# Mutating a minibinder against ribosomal protein uS17

Target, small ribosomal subunit protein uS17 from Planctomycetota: MAEKTTSSTNDAIQSTQVGVVESDTRDKTRKVVIRWSVKHPKYGKYMRRRTVLHVHDEGNESRNGDTVEIIQCRPISKTKRWKLVRVVRKGTSVEAIQA

Starting design, a helical minibinder of 90 residues: SPEEERHIGFFYNKMYTLRQFGREILARARQKNYKKAAEVLSDFMDLAQTTDQSTRAAFRDNQELLREFLRELYRLKRDVLRRLAEILNQ

The two are predicted to dock like this:
Amino acid sequence: MAEKTTSSTNDAIQSTQVGVVESDTRDKTRKVVIRWSVKHPKYGKYMRRRTVLHVHDEGNESRNGDTVEIIQCRPISKTKRWKLVRVVRKGTSVEAIQA
Amino acid sequence: SPEEERHIGFFYNKMYTLRQFGREILARARQKNYKKAAEVLSDFMDLAQTTDQSTRAAFRDNQELLREFLRELYRLKRDVLRRLAEILNQ
Repeated sequence: MAEKTTSSTNDAIQSTQVGVVESDTRDKTRKVVIRWSVKHPKYGKYMRRRTVLHVHDEGNESRNGDTVEIIQCRPISKTKRWKLVRVVRKGTSVEAIQA
Repeated sequence: SPEEERHIGFFYNKMYTLRQFGREILARARQKNYKKAAEVLSDFMDLAQTTDQSTRAAFRDNQELLREFLRELYRLKRDVLRRLAEILNQ
């Protein structure tokens, strides 16, 4: 018997986006802002966009100000179609240890 | 195509973030905060690798666009590293 690898792994690689967390007040839910503003090298259009996404963060790993990588997934709820892949870079200072 | 245009947006979203990381690397290095600069550089290189991989997957059927996007990514990587080396050698 042959089993096919699902295409969801390839979509995950292709579909990730990076944004900044703007709200972390809800359990397992983050408001993430996605930005891009560049000129397409072949088609000539200037793309300048800002989009807000609701992102599922099962482990509450991200905080307001963090830069995060997210991936589109099947809806977890009516408004959450994205989940956290990882925190790319923490954006707020950790005040617990002074250097 | 609409799907292609979406993935173009994903690439430039990551390039925007990479440029922001690059600015911080250089700013920290100019402040002689080499530990922080190295931390941001590590995050920069990691995201650049992710961007390389996702771009190759997304545009494997459009070699002209793939070539142009990878050229942009590699140019950004090279520019940040060159400018960092200049600061460290000052």

The site combines target strands with a loop spanning I13 to T16. Binder helix 1 lies against this loop and the target's V18, R35 and W36, reaching as far as V88 and R89. Helix 2 meets the same loop and the target's R86 and R89.

All structures and binding changes here come from computation, not from experiment. Each mutant is built on, and compared with, the incumbent: the best design so far.

## K to E at position 36, E to S at position 39

This mutant is a better predicted binder and becomes the incumbent. On helix 2, K36 holds a positive charge near target R89, whereas E36 forms a salt bridge with it. S39 hydrogen-bonds to the same arginine, where E39 has no steady contact. Turning repulsion into attraction probably helps, although either mutation may contribute. Binder H7 loses its contacts with target Q14, and binder E24 its bridge to R89.

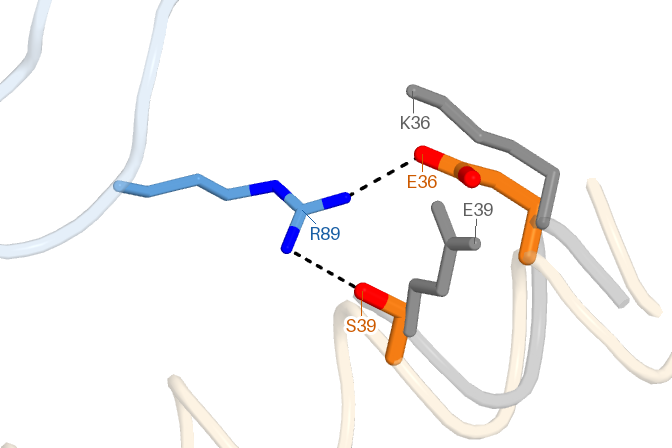
K to E at position 36 and E to S at position 39 beside target R89, with old side chains gray, new ones orange and target residues blue. In every panel, a dashed line is a polar contact in that particular model; only those that persist from model to model count as bonds in the text.

## F to L at position 10, S to T at position 39

The pair is predicted to weaken binding and is dropped. On helix 1, L10 rests against target S15 and Q17, as F10 does. T39 keeps a hydroxyl but loses the hydrogen bond to target R89, perhaps because its extra methyl restricts its orientation.

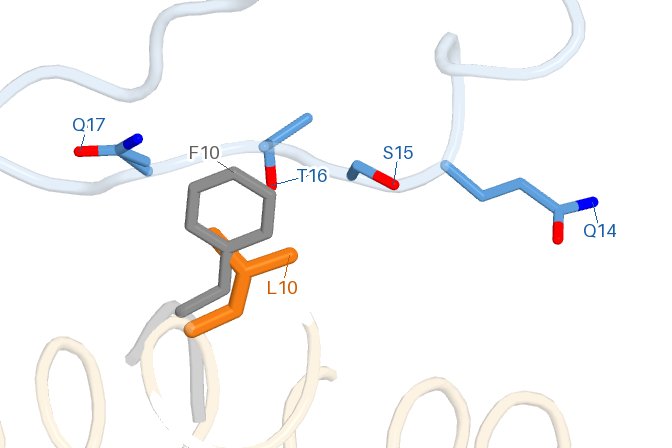
F to L at position 10, beside target Q14 through Q17.

## T to V at position 17, S to A at position 54

Binding is predicted to strengthen greatly, and both mutations carry forward. On helix 1, V17 keeps threonine's contact with target V18 but replaces a hydroxyl with a methyl. On helix 2, A54 settles against target I13 and Q14, where the incumbent's S54 has no stable contact. Binder H7 also regains target Q14. Both mutations remove hydroxyls, plausibly lowering the cost of shedding water at the interface.

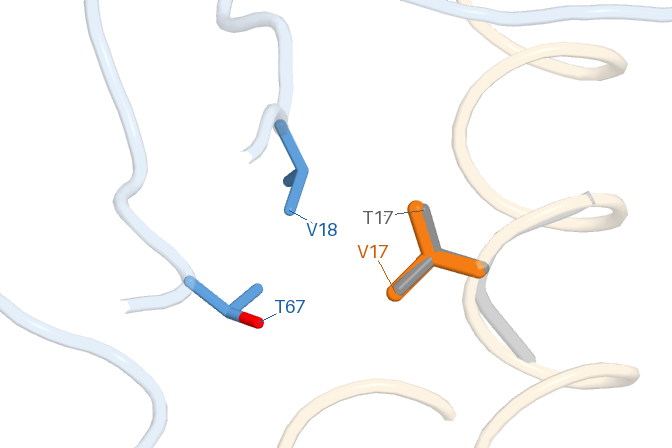
T to V at position 17, with target V18 and T67.

## N to D at position 13, T to F at position 50

This mutant is a far poorer predicted binder and is discarded. In the incumbent, N13 hydrogen-bonds to the backbone of target V18 and R35, and T50 on helix 2 touches target I13. The mutant cannot be placed reliably. Aspartate lacks asparagine's side-chain hydrogen-bond donor, and phenylalanine may crowd the loop, so either could be responsible.

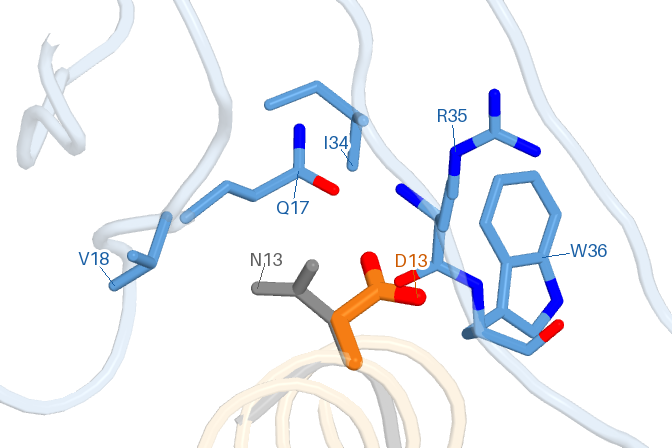
N to D at position 13, overlaid on the incumbent's pose near target V18, I34 and R35.

## V to I at position 17, D to H at position 46

These mutations are predicted to be deleterious together, so the incumbent stands. I17 still meets target V18. On helix 2, the salt bridge from D46 to target R86 gives way to a glancing histidine contact, a likely cost. Binder H7 also loses its hydrogen bond to target Q14, and binder D43 its packing against target R89.

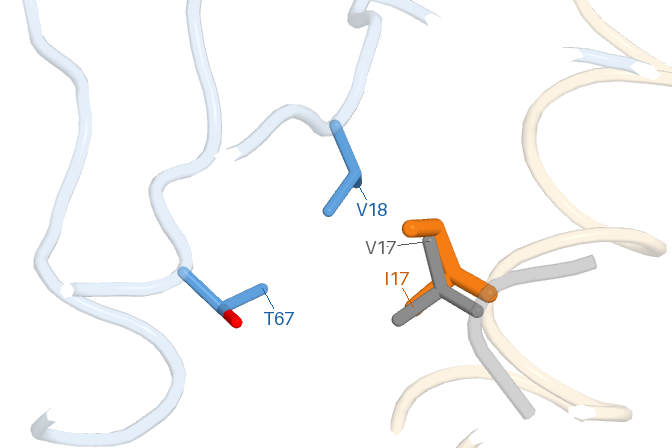
V to I at position 17, with target V18 and T67.

## Y to N at position 12, V to A at position 40

The combination is predicted to be beneficial and is kept. The incumbent's Y12 only grazes target W36 and S37, while N12 sits against both, suggesting that the shorter side chain fits this strand more easily. A40 gives up most of valine's contact with target R89, but binder E24 recovers its salt bridge, possibly because the arginine has more room.

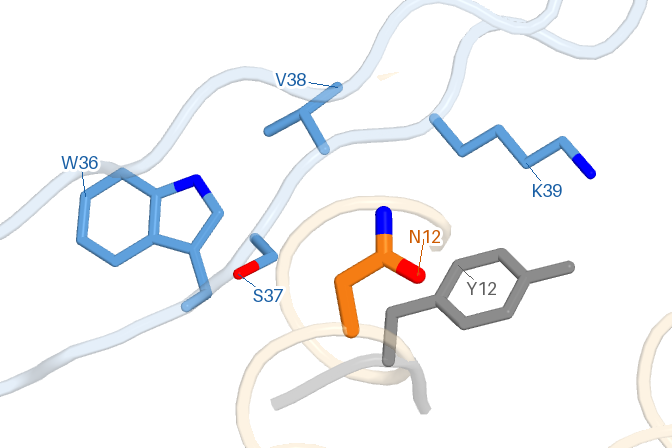
Y to N at position 12, beside target W36 through K39.

## N to I at position 12, D to Y at position 43

Predicted binding weakens sharply, and neither mutation is kept. In the incumbent, N12 meets target W36 and S37, while D43 on helix 2 packs and pairs charges with target R89. No dependable pose emerges for the mutant. Replacing that carboxylate with a bulky ring is a plausible cause, though I12 may contribute.

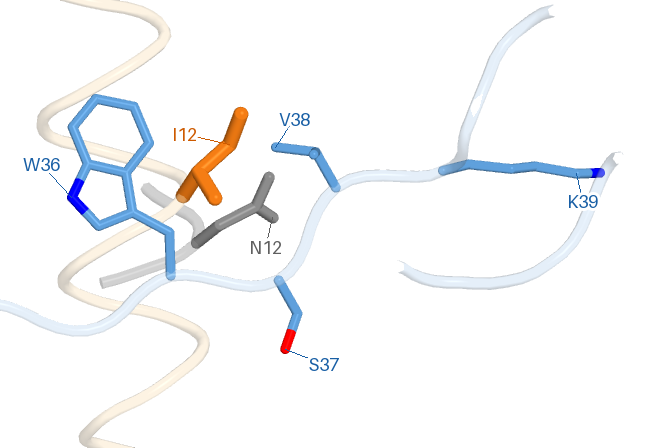
N to I at position 12, beside target W36 through K39.

## F to D at position 10, F to I at position 21

The result is a poorer predicted binder, leaving the incumbent in place. D10 trades packing against target S15 and Q17 for a hydrogen bond to S15. Further along helix 1, F21 covers target T67, V88 and R89, but I21 scarcely reaches R89. The pose shifts, and packing against target I13, Q14 and W36 is lost elsewhere, so one or both rings may help seat the helix.

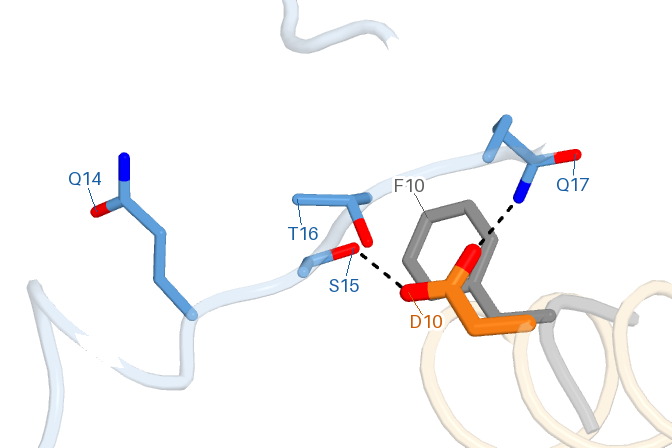
F to D at position 10, beside target Q14 through Q17.

## N to L at position 12, R to K at position 23

This pair is predicted to be neutral and is not adopted. L12 keeps the contact with target W36, adds H40 and M47, and forms a backbone hydrogen bond with S37. Neither residue at binder position 23 engages the target steadily. Other helix 1 contacts appear, while binder T50 leaves target I13. The contacts do not explain the lack of improvement.

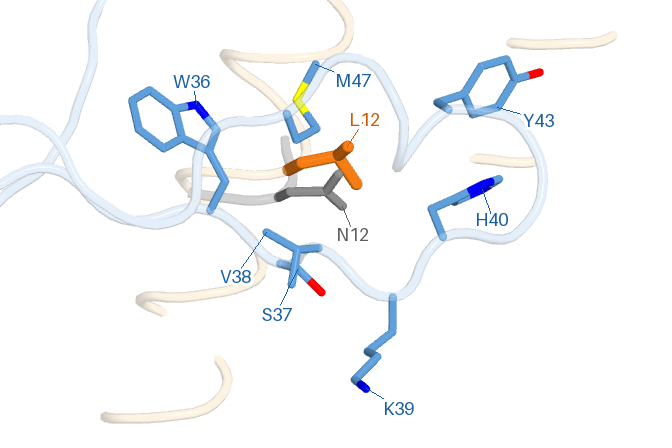
N to L at position 12, with target W36, S37, H40 and M47.

## E to W at position 24, D to Y at position 43

The mutant is predicted to bind far more weakly and is rejected. Binder E24 and D43 both form salt bridges with target R89, and with aromatics in their place the pose is uncertain. Lost charge pairing or crowding could explain this. Y43 again accompanies a large drop, though never as the only mutation.

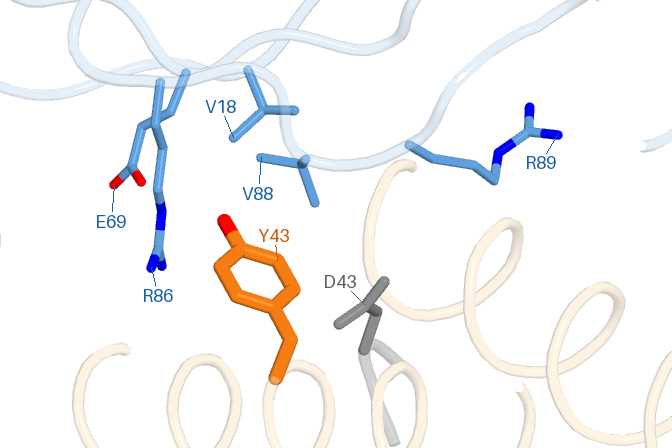
D to Y at position 43, with target R86, V88 and R89.

## F to W at position 10, R to P at position 60

This combination is predicted to be strongly deleterious and is dropped. W10 hydrogen-bonds to the backbone of target I13 and T16 instead of lying against S15 and Q17. In a binder loop, P60 loses arginine's faint contact with target Q14. The binder shifts, giving up its salt bridge to target R86 and some packing against I13 and Q14. The larger ring or proline's rigid backbone may drive the movement.

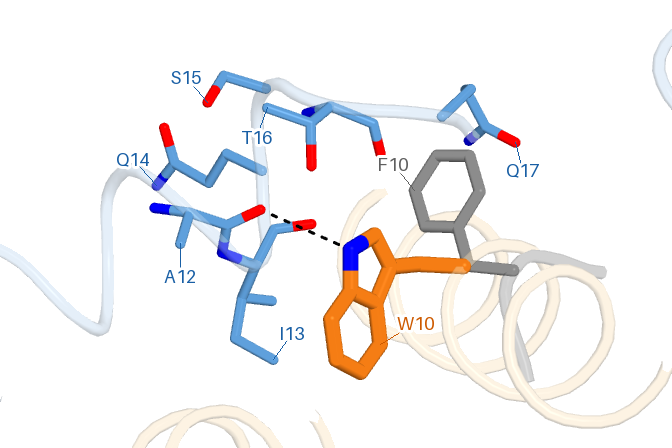
F to W at position 10, beside target A12 through Q17.

## Q to E at position 20, A to S at position 54

Predicted binding is about unchanged, and the incumbent stays. Binder position 20 has no steady partner either way. S54 keeps alanine's contact with target I13 but not Q14, and binder N12 and T50 lose some packing. Serine's tolerance here hints that V17 matters more in the earlier gain, although the backgrounds differ.

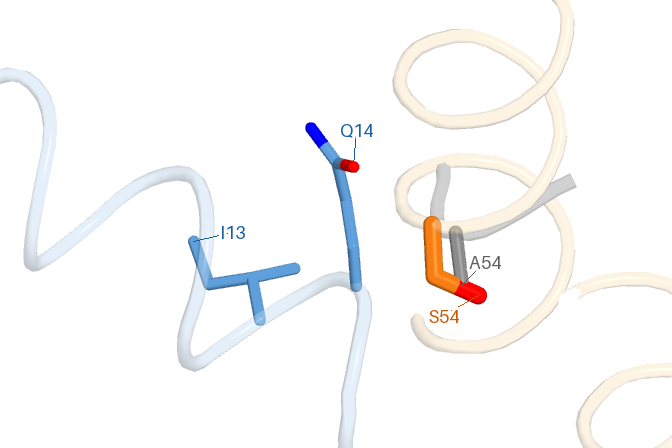
A to S at position 54, with target I13 and Q14.

## Q to F at position 20, R to L at position 28

The predicted effect is neutral, so neither mutation carries forward. F20, like glutamine, finds no lasting contact, and L28 exchanges a marginal contact with target T92 for one with R89. Binder Y16 gains target R48 while binder E36 loses its salt bridge to target R89, changes that may offset each other.

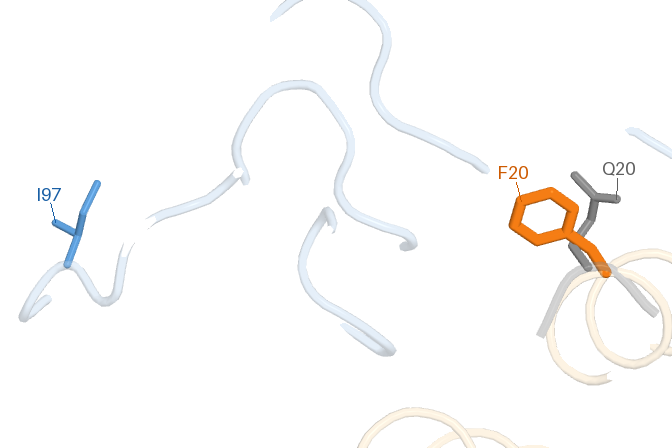
Q to F at position 20, with target I97.

## Y to T at position 16, E to Y at position 36

This mutant is a poorer predicted binder and is set aside. On helix 1, T16 preserves packing against target R35 and W36 and adds a hydrogen bond to the S37 backbone. Binder Y36 merely brushes target R89, losing the salt bridge. The preceding mutant loses that bridge without a net penalty, so bulk at 36 or the smaller side chain at 16 may also matter.

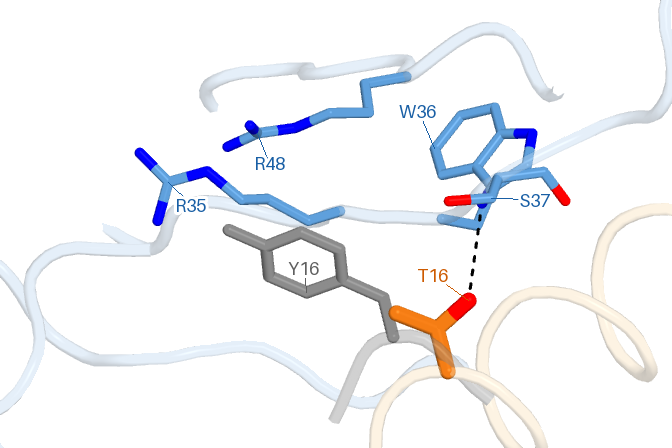
Y to T at position 16, with target R35, W36, S37 and R48.

## F to E at position 10, A to I at position 57

The pair is predicted to be neutral, and the incumbent remains. E10 retains contact with target S15 but not Q17. On helix 2, I57 loses alanine's contact with target Q14, and binder H7 stops packing there too. These contacts appear dispensable in this combination, so position 10 does not strictly require a ring.

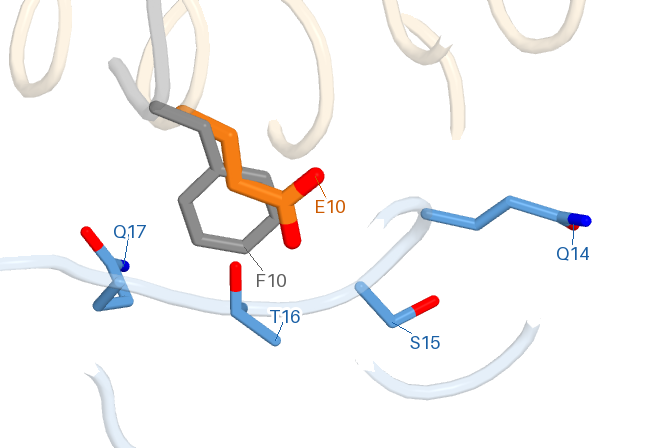
F to E at position 10, beside target Q14 through Q17.

## F to Y at position 10, N to Y at position 13

Binding is predicted to weaken greatly, and the mutant is discarded. Without a trustworthy pose, its contacts are unknown. Y10 adds only a hydroxyl to the ring facing target S15 and Q17. Y13 removes the compact amide bonded to the backbone of target V18 and R35, which seems the likelier cause.

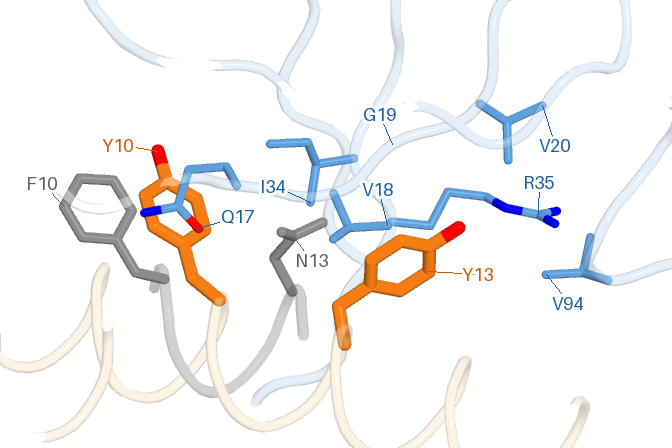
N to Y at position 13 and F to Y at position 10, with target Q17, V18, I34 and R35.

## N to D at position 13, A to E at position 57

This is a much poorer predicted binder and is not kept. Carboxylates replace the amide that bonds to the target backbone and the methyl that meets target Q14, and the binder's placement becomes unreliable. D13 now accompanies a large loss with two different partner mutations, suggesting that asparagine's shape alone is insufficient.

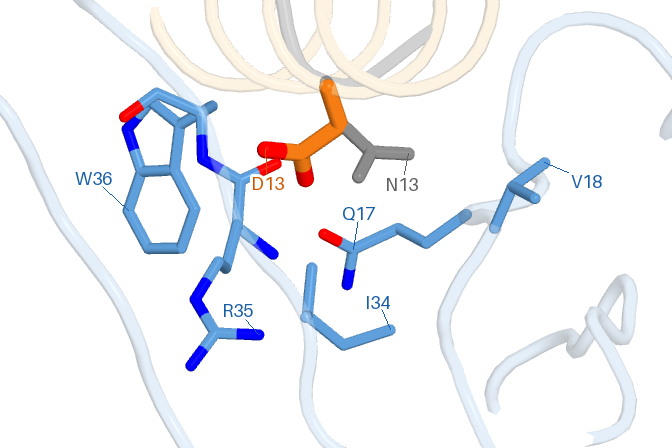
N to D at position 13, overlaid on the incumbent's pose near target V18, I34 and R35.

## D to W at position 46, L to Y at position 47

Together these are predicted to be deleterious, and the incumbent holds. W46 lies against target R86 but cannot form aspartate's salt bridge. Where L47 hardly reaches target V18, Y47 contacts V18, E69 and V88 and hydrogen-bonds to E69. Binder K14 loses its packing against target V18. The added contacts apparently do not repay the losses.

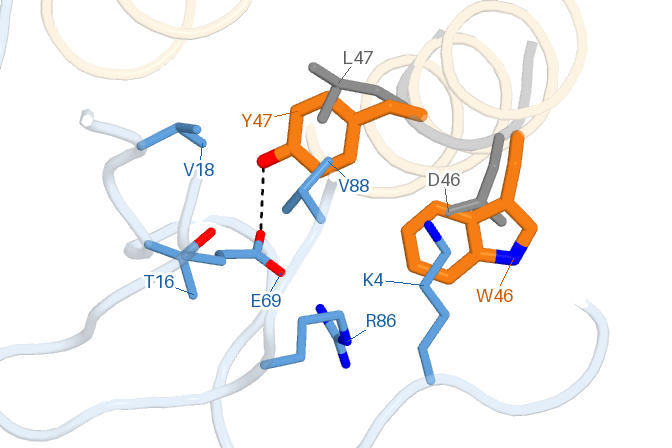
L to Y at position 47 and D to W at position 46, with target V18, E69, R86 and V88.

## The resulting design

Best design overall: SPEEERHIGFFNNKMYVLRQFGREILARARQKNYKEAASALSDFMDLAQTTDQATRAAFRDNQELLREFLRELYRLKRDVLRRLAEILNQ

This is a far better predicted binder than the start, with a confidently modelled interface. It carries N12, V17, E36, S39, A40 and A54. These arrive in pairs, so their individual contributions remain unresolved.

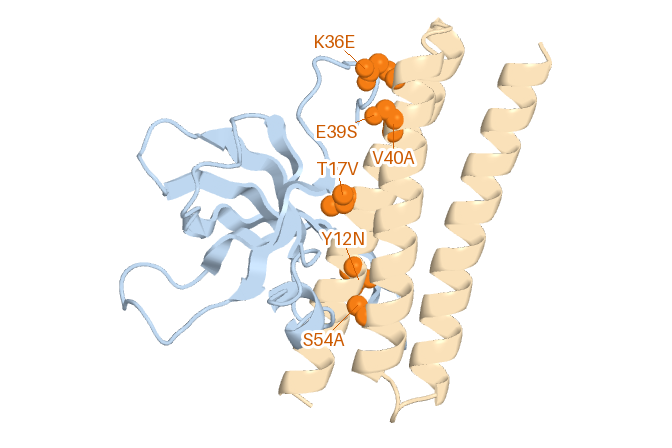
The whole complex, with the target pale blue, the binder pale orange and side chains that differ from the start as orange spheres.

## What uS17 wants from a binder

On helix 1, the predictions favor asparagine at 13 to hydrogen-bond with the target's strand backbone, and a compact nonpolar valine at 17 against target V18. Phenylalanines at 10 and 21 provide packing on either side, although glutamate at 10 is tolerated in one pairing. Position 12 accepts asparagine or leucine. Binder H7 and K14 hydrogen-bond to the target loop, but their importance is untested.

Around the target's arginines, the predictions favor acidic side chains: binder E24, E36 and D43 for R89, supported by S39 and a small residue at 40, and binder D46 for R86. Alanine or serine at 54 fits against target I13, while binder positions 20, 23 and 28 appear permissive.

The predictions argue against replacing binder N13, or exchanging the arginine-facing acids for bulky aromatics, even when the mutant gains contacts elsewhere.